Student: The target is [ribosomal protein bS18]-alanine N-acetyltransferase from Enterococcus.

Target sequence: MNKLLNKEELPAKSEELLWQLAEASYQDGSPWTCEQFKQDLAAVDSHYLVLQPMEAFVSYRRVLDEAEIFNLAVLPEKKGQGLGKLLLQAVIQSCQSAGVERIFLEVRVRNFPAQALYLRMGFEIIGRRKNYYSHPQEDALIMEKKVRPASIK

Starting minibinder: MSKEYKILVAALSPESKAALADLEKVKDSDENAGYFSDELNEKLTKYISAYREGKGSLESIHSKMESFLRQFSNYRKGRNK

Every structure and outcome here comes from computer predictions, not measurements.

What happens with arginine 70 to valine and lysine 81 to arginine in the binder?

Tutor: This mutant is predicted to bind far more weakly than the start. Arg70, in helix 4, hydrogen-bonds to target Gln39, while the terminal Lys81 bonds to target Asp28 and Arg108. The mutant cannot be placed reliably, so its contacts are unknown and neither substitution can be singled out.

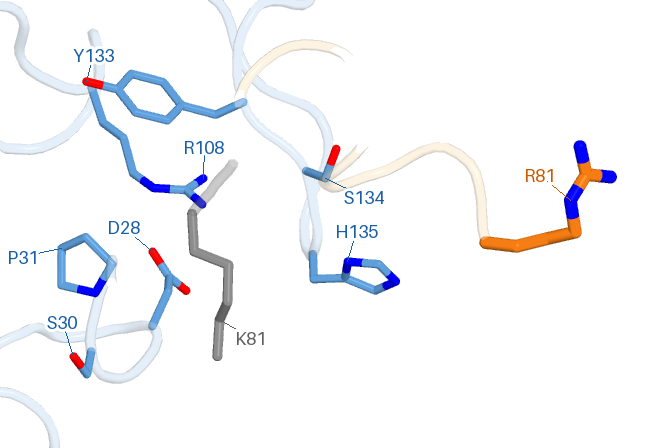
Lysine 81 to arginine, overlaid on the earlier pose, with the old side chain gray, the new one orange and target residues, including Asp28 and Arg108, blue. Throughout, dashed lines are the polar contacts of just the one model drawn; the text counts only contacts that most of the models share.

Student: What about lysine 43 to tyrosine with tyrosine 75 to asparagine?

Tutor: Predicted binding is much weaker. In the starting design, Lys43 in helix 3 forms a salt bridge with target Glu66, and Tyr75 in helix 4 rests against target Tyr132. Removing a charge and an aromatic ring could undo both, though the mutant has no dependable pose to inspect.

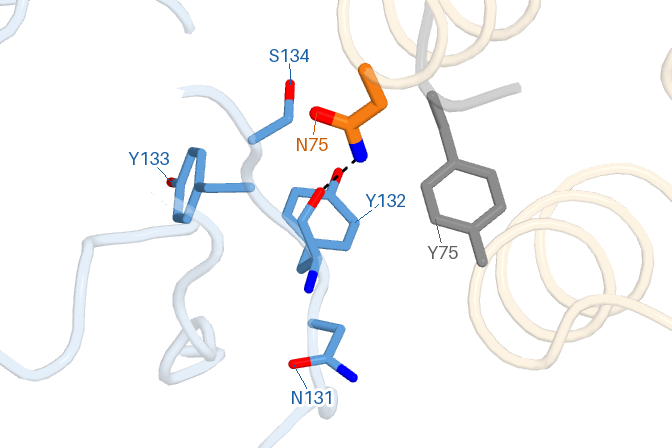
Tyrosine 75 to asparagine, beside target Asn131, Tyr132 and Tyr133.

Student: And lysine 46 to arginine with arginine 70 to methionine?

Tutor: The pair is predicted to bind more tightly and becomes the best design so far. Arg46, in helix 3, keeps the salt bridges to target Asp65 and Glu66, although it nears target Arg102. Met70 gives up the Gln39 hydrogen bond, lies against target Trp32 and Gln36, and removes a positive charge beside target Arg61. Less repulsion and more packing may explain the gain, but the substitutions are not tested separately.

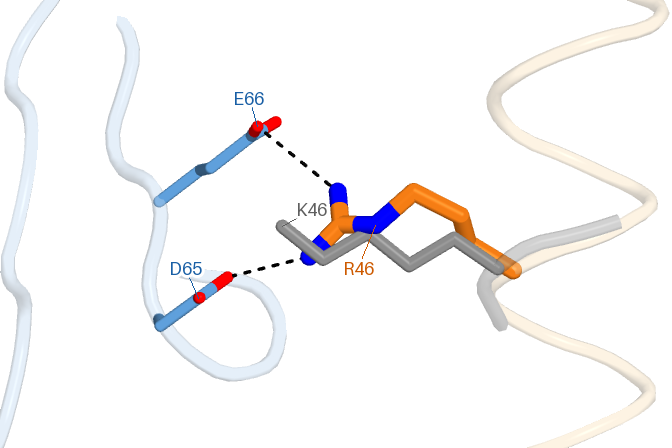
Lysine 46 to arginine, with target Asp65 and Glu66.

Student: How does methionine 70 to glutamine fare alongside glutamine 71 to leucine?

Tutor: It is expected to bind far more weakly. Gln70 loses methionine's contact with target Trp32 and only grazes Gln36, while its neighbour Leu71 touches target Phe70 as glutamine did. The lost nonpolar packing at binder position 70 is a plausible cause.

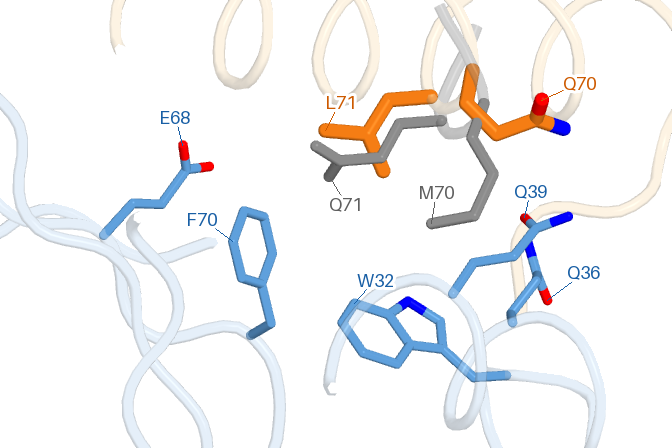
Methionine 70 to glutamine and glutamine 71 to leucine, near target Trp32, Gln36 and Phe70.

Student: What does alanine 50 to isoleucine do alone?

Tutor: It weakens predicted binding. Either side chain meets target Leu64 from helix 3, but contacts shift elsewhere: binder Lys64, for example, trades target Asp45 for Glu68. The bulkier residue may nudge the helices into a less favorable position.

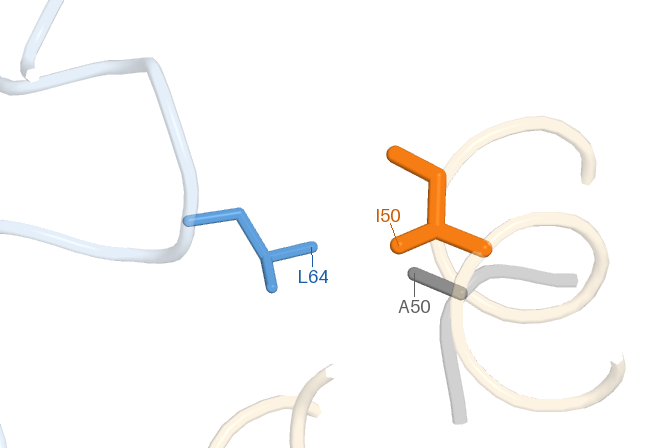
Alanine 50 to isoleucine, next to target Leu64.

Student: What about serine 67 to proline and tyrosine 75 to leucine?

Tutor: That mutant is predicted to bind far more weakly, and its placement is uncertain. Ser67 only brushes target Arg61 and Phe70, but proline lacks a backbone hydrogen-bond donor and could distort helix 4. Leu75 also removes the ring that meets target Tyr132. Either could be responsible.

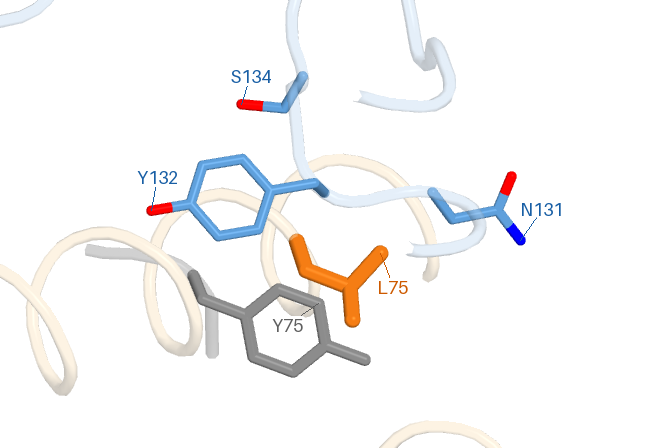
Tyrosine 75 to leucine, with target Asn131, Tyr132 and Ser134.

Student: And asparagine 80 to phenylalanine?

Tutor: Modelled binding is weaker. Asn80, in the binder's tail, hydrogen-bonds to target Tyr132, including its backbone. Phe80 still touches Tyr132 and keeps a backbone bond to target Ser134, but the bonds to Tyr132 disappear. Here a ring apparently cannot make up for them.

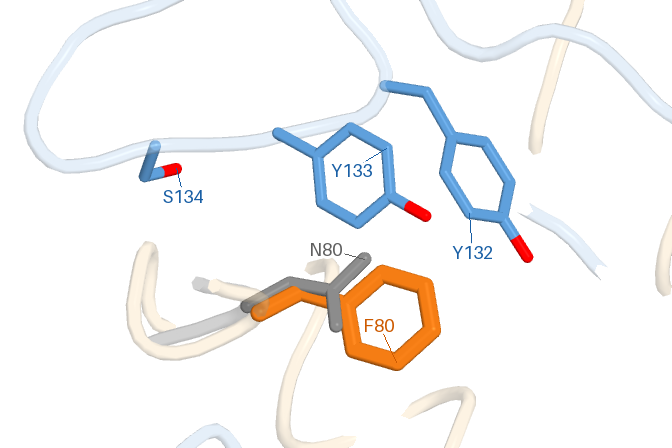
Asparagine 80 to phenylalanine, beside target Tyr132, Tyr133 and Ser134.

Student: What comes of lysine 64 to glutamate with serine 67 to phenylalanine?

Tutor: This mutant is predicted to bind more tightly, and both helix 4 substitutions are carried forward. Lys64 paired with target Asp45; Glu64 pairs with target Arg61 instead, despite the negative Asp45 nearby. Phe67 nestles against target Trp32, Arg61 and Phe70, where serine made little contact. Both look chemically reasonable, but neither can claim the gain alone.

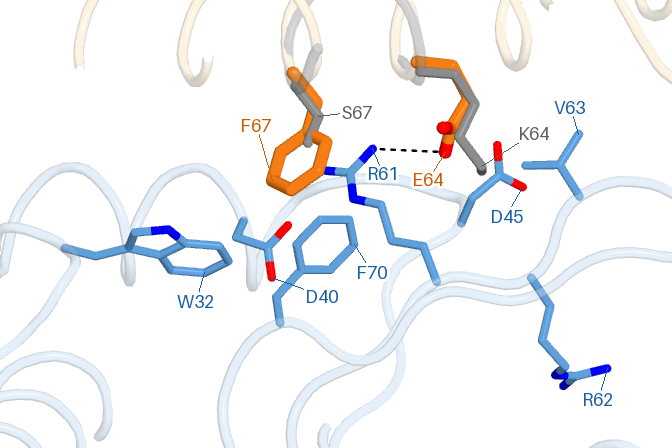
Lysine 64 to glutamate and serine 67 to phenylalanine, among target Trp32, Asp45, Arg61 and Phe70.

Student: How about tyrosine 47 to leucine with phenylalanine 67 to tyrosine?

Tutor: The prediction is weaker binding. Leu47, in helix 3, retains the contacts with target Val63 and Leu64. Tyr67 keeps the ring's partners and adds a hydrogen bond to target Glu68. Meanwhile, binder Lys43 loses its salt bridge to that glutamate, and binder Glu64 leaves Val63. Those losses may outweigh the new bond.

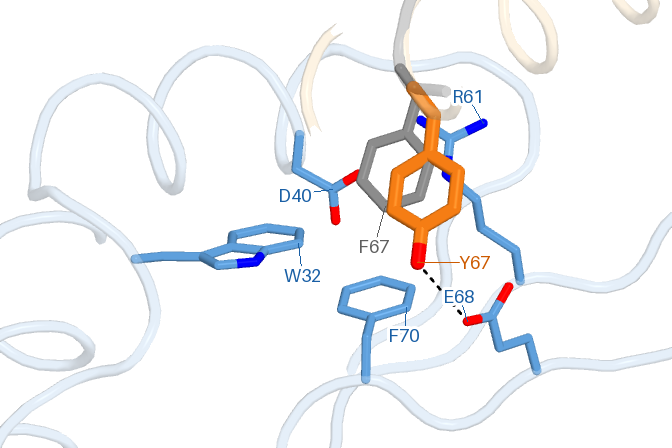
Phenylalanine 67 to tyrosine, with target Trp32, Arg61, Glu68 and Phe70.

Student: What does serine 60 to isoleucine do?

Tutor: With it, the design is predicted to bind more tightly, making this the best design so far. Ser60, in helix 4, hydrogen-bonded to target Asp45. Ile60 leans on that residue instead, while binder Ser63 picks up a hydrogen bond to it. The likely benefit is extra packing without leaving the aspartate short of a polar partner.

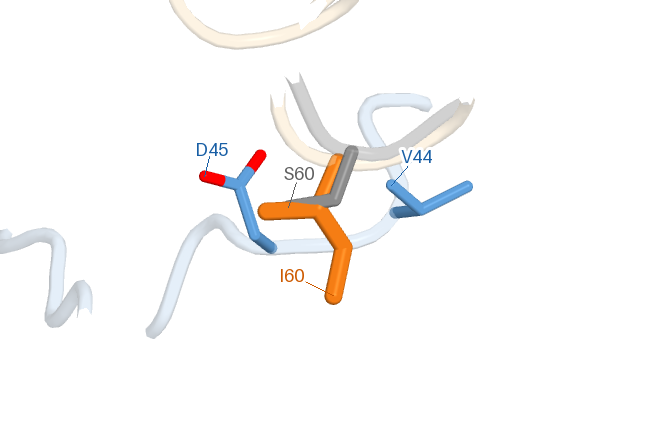
Serine 60 to isoleucine, beside target Val44 and Asp45.

Student: And glycine 56 to leucine with glutamine 71 to arginine?

Tutor: Predicted binding tightens, so both are kept. Gly56, in a binder loop, had no consistent contact, whereas Leu56 reaches target Val63. Arg71 lies against target Phe70 as glutamine did, and binder Met70 slips off target Trp32. The new hydrophobic contact is an attractive explanation, though arginine may contribute.

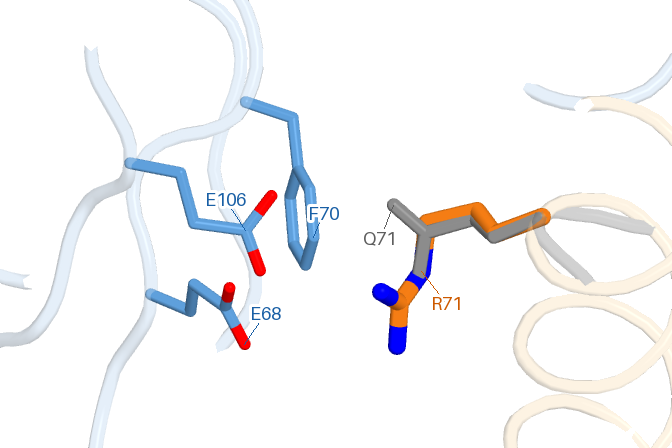
Glutamine 71 to arginine, near target Glu68, Phe70 and Glu106.

Student: What about lysine 81 to tyrosine?

Tutor: Computed binding is about the same, and Lys81 stays. Lysine contacts target Asp28, Gly29 and Arg108, while tyrosine settles against target Pro31 and His135. The tail seems to exchange one set of contacts for another of similar worth.

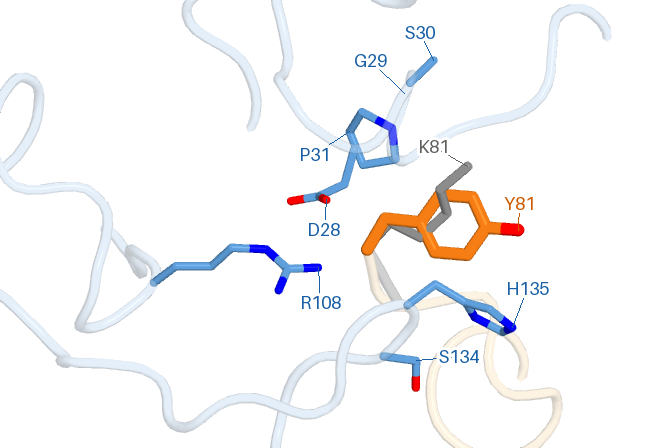
Lysine 81 to tyrosine, with target Asp28, Pro31, Arg108 and His135.

Student: What follows from phenylalanine 67 to serine with asparagine 80 to threonine?

Tutor: Little change is predicted, and neither is adopted. Ser67 keeps only target Arg61 of the ring's partners, but binder Met70 regains target Trp32 and binder Arg71 forms a salt bridge with target Glu68, possibly compensating. Thr80 swaps target Tyr132 for Tyr133 and hydrogen-bonds to the backbone of Ser134.

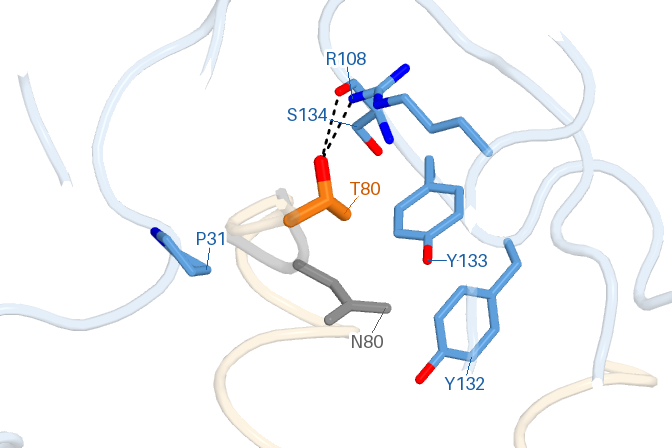
Asparagine 80 to threonine, beside target Tyr132, Tyr133 and Ser134.

Student: And alanine 50 to valine?

Tutor: It is predicted to bind about as tightly, so alanine remains. Valine also touches target Leu64, while binder Arg46 switches from target Glu66 to Asp65. Together with the isoleucine result in an earlier design, this suggests room for a little more bulk but no reward for it.

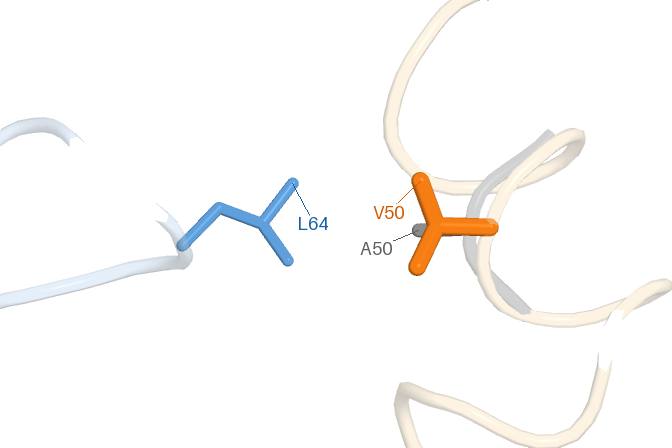
Alanine 50 to valine, next to target Leu64.

Student: How does arginine 46 to tyrosine do with phenylalanine 67 to serine?

Tutor: Expected binding hardly moves, and the best design so far stands. Tyr46 replaces the salt bridge to target Glu66 with packing against target Leu64 and a hydrogen bond to Asp65. Ser67 loses most of the ring's contact, but binder Met70 and Arg71 again pick up target Trp32 and Glu68, which may balance the loss.

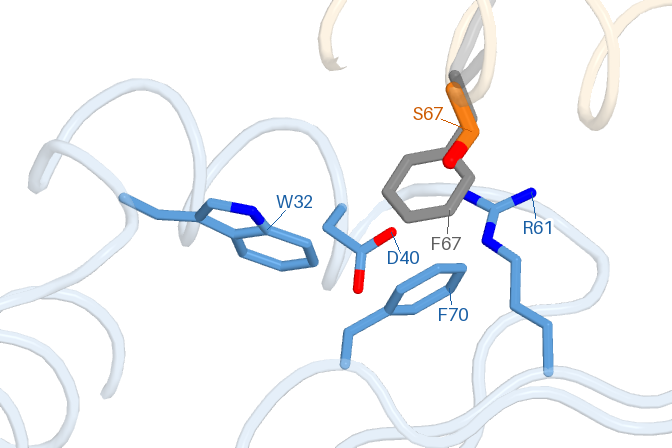
Phenylalanine 67 to serine, with target Trp32, Arg61 and Phe70.

Student: What about phenylalanine 67 to tryptophan with lysine 81 to tryptophan?

Tutor: This mutant is predicted to bind more weakly. Trp67 keeps phenylalanine's partners and also reaches target Asp40. Trp81 touches target Pro31 but gives up the hydrogen bonds to Asp28 and Arg108. Tyr81 lost those without a penalty, so tryptophan's bulk at either site may be the problem; the contacts do not settle it.

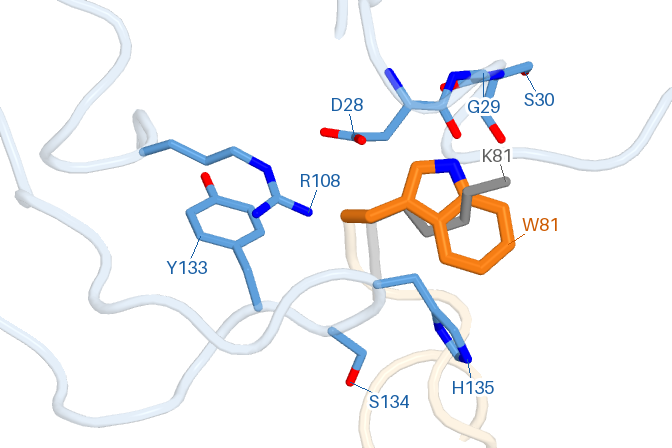
Lysine 81 to tryptophan, near target Asp28, Gly29 and Arg108.

Student: And serine 63 to alanine with arginine 79 to valine?

Tutor: Predicted binding is essentially unchanged, and neither is kept. Ala63, in helix 4, loses the side-chain hydrogen bonds to target Asp45 and Arg61 but keeps its backbone bond to Arg61. Tail position 79 only skims the target with either residue. The serine hydroxyl thus appears dispensable here, which points toward packing as the earlier benefit of Ile60.

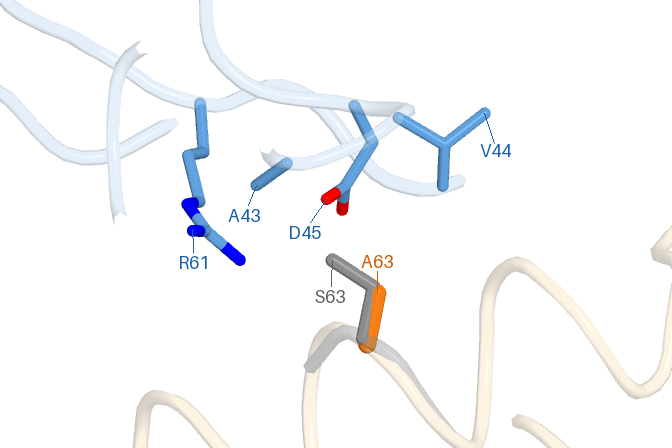
Serine 63 to alanine, with target Asp45 and Arg61.

Student: What happens with lysine 43 to asparagine and arginine 71 to tryptophan?

Tutor: The mutant is expected to bind far more weakly. Asn43 loses the salt bridge to target Glu68 and finds no lasting partner. Trp71 keeps target Phe70 and adds Trp32 and Tyr132, but binder Tyr75 loses its hold on Tyr132. The missing charge pair, the displaced tyrosine or both could account for the drop.

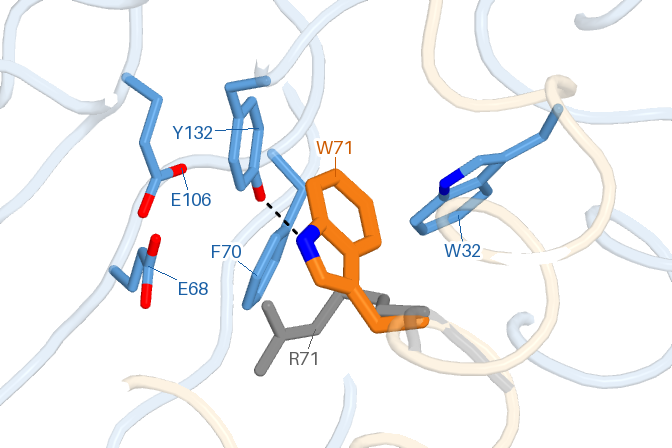
Arginine 71 to tryptophan, among target Trp32, Phe70 and Tyr132.

Student: And phenylalanine 67 to serine with asparagine 80 to arginine?

Tutor: The prediction is much the same binding, so neither is carried forward. Ser67 retains only target Arg61, and binder Met70 and Arg71 once more gain target Trp32 and Glu68. Arg80 leaves target Tyr132 and Ser134 for a salt bridge with Glu23, perhaps an even trade.

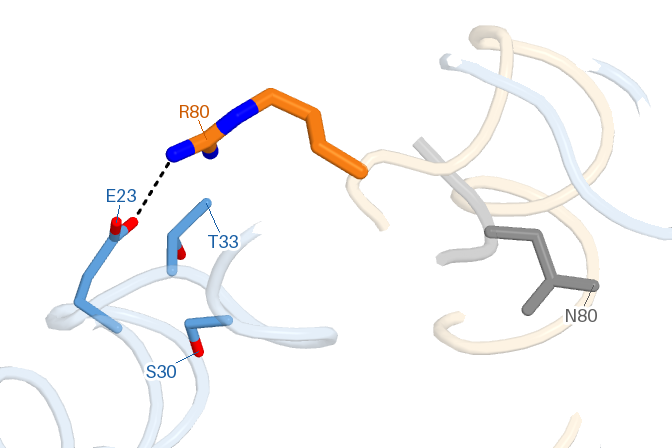
Asparagine 80 to arginine, with the old binder overlaid on the new pose, near target Glu23, Ser30 and Thr33.

Student: Which design is best overall?

Tutor: The one combining lysine 46 to arginine, glycine 56 to leucine, serine 60 to isoleucine, lysine 64 to glutamate, serine 67 to phenylalanine, arginine 70 to methionine and glutamine 71 to arginine. It is predicted to bind far more tightly than the start, with a confidently modelled interface.

Final sequence: MSKEYKILVAALSPESKAALADLEKVKDSDENAGYFSDELNEKLTRYISAYREGKLSLEIIHSEMEFFLMRFSNYRKGRNK

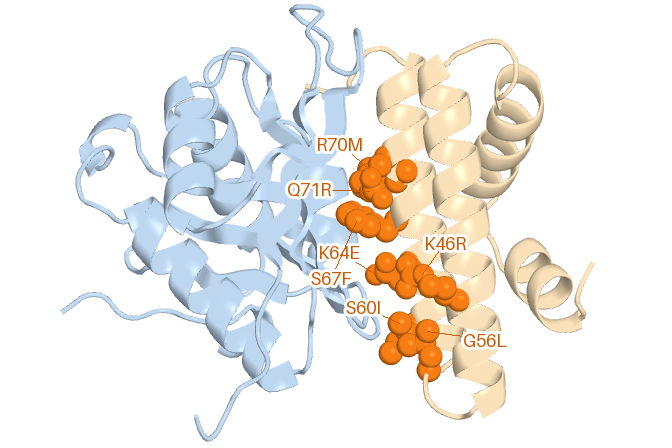
The final complex, with the target pale blue, the binder pale orange and side chains that differ from the start as orange spheres.

Student: So what does this target want from a binder?

Tutor: The predictions favor nonpolar side chains along helix 4 and the loop before it: Leu56 against target Val63, Ile60 against target Val44 and Asp45, and Met70 against target Gln36. Of these, only Ile60 shows its benefit in isolation. Binder Glu64 offers target Arg61 an opposite charge. Phe67 covers target Trp32 and Phe70, although mutants with serine there hold level, possibly because Met70 and Arg71 compensate.

On helix 3, they favor a positive residue at 43 facing target Glu66 or Glu68, arginine or perhaps tyrosine at 46, and a small residue at 50 beside target Leu64. They also favor keeping Tyr75 against target Tyr132, though the evidence for both 43 and 75 comes from paired substitutions. In the tail, position 80 does better with a polar side chain than with phenylalanine, while 81 accepts lysine or tyrosine.

The predictions argue against isoleucine at 50 and, less directly, against proline within helix 4, glutamine or valine at 70, and tryptophan at 67, 71 or 81. A larger side chain can add contacts of its own and still weaken predicted binding, so check what its neighbours lose.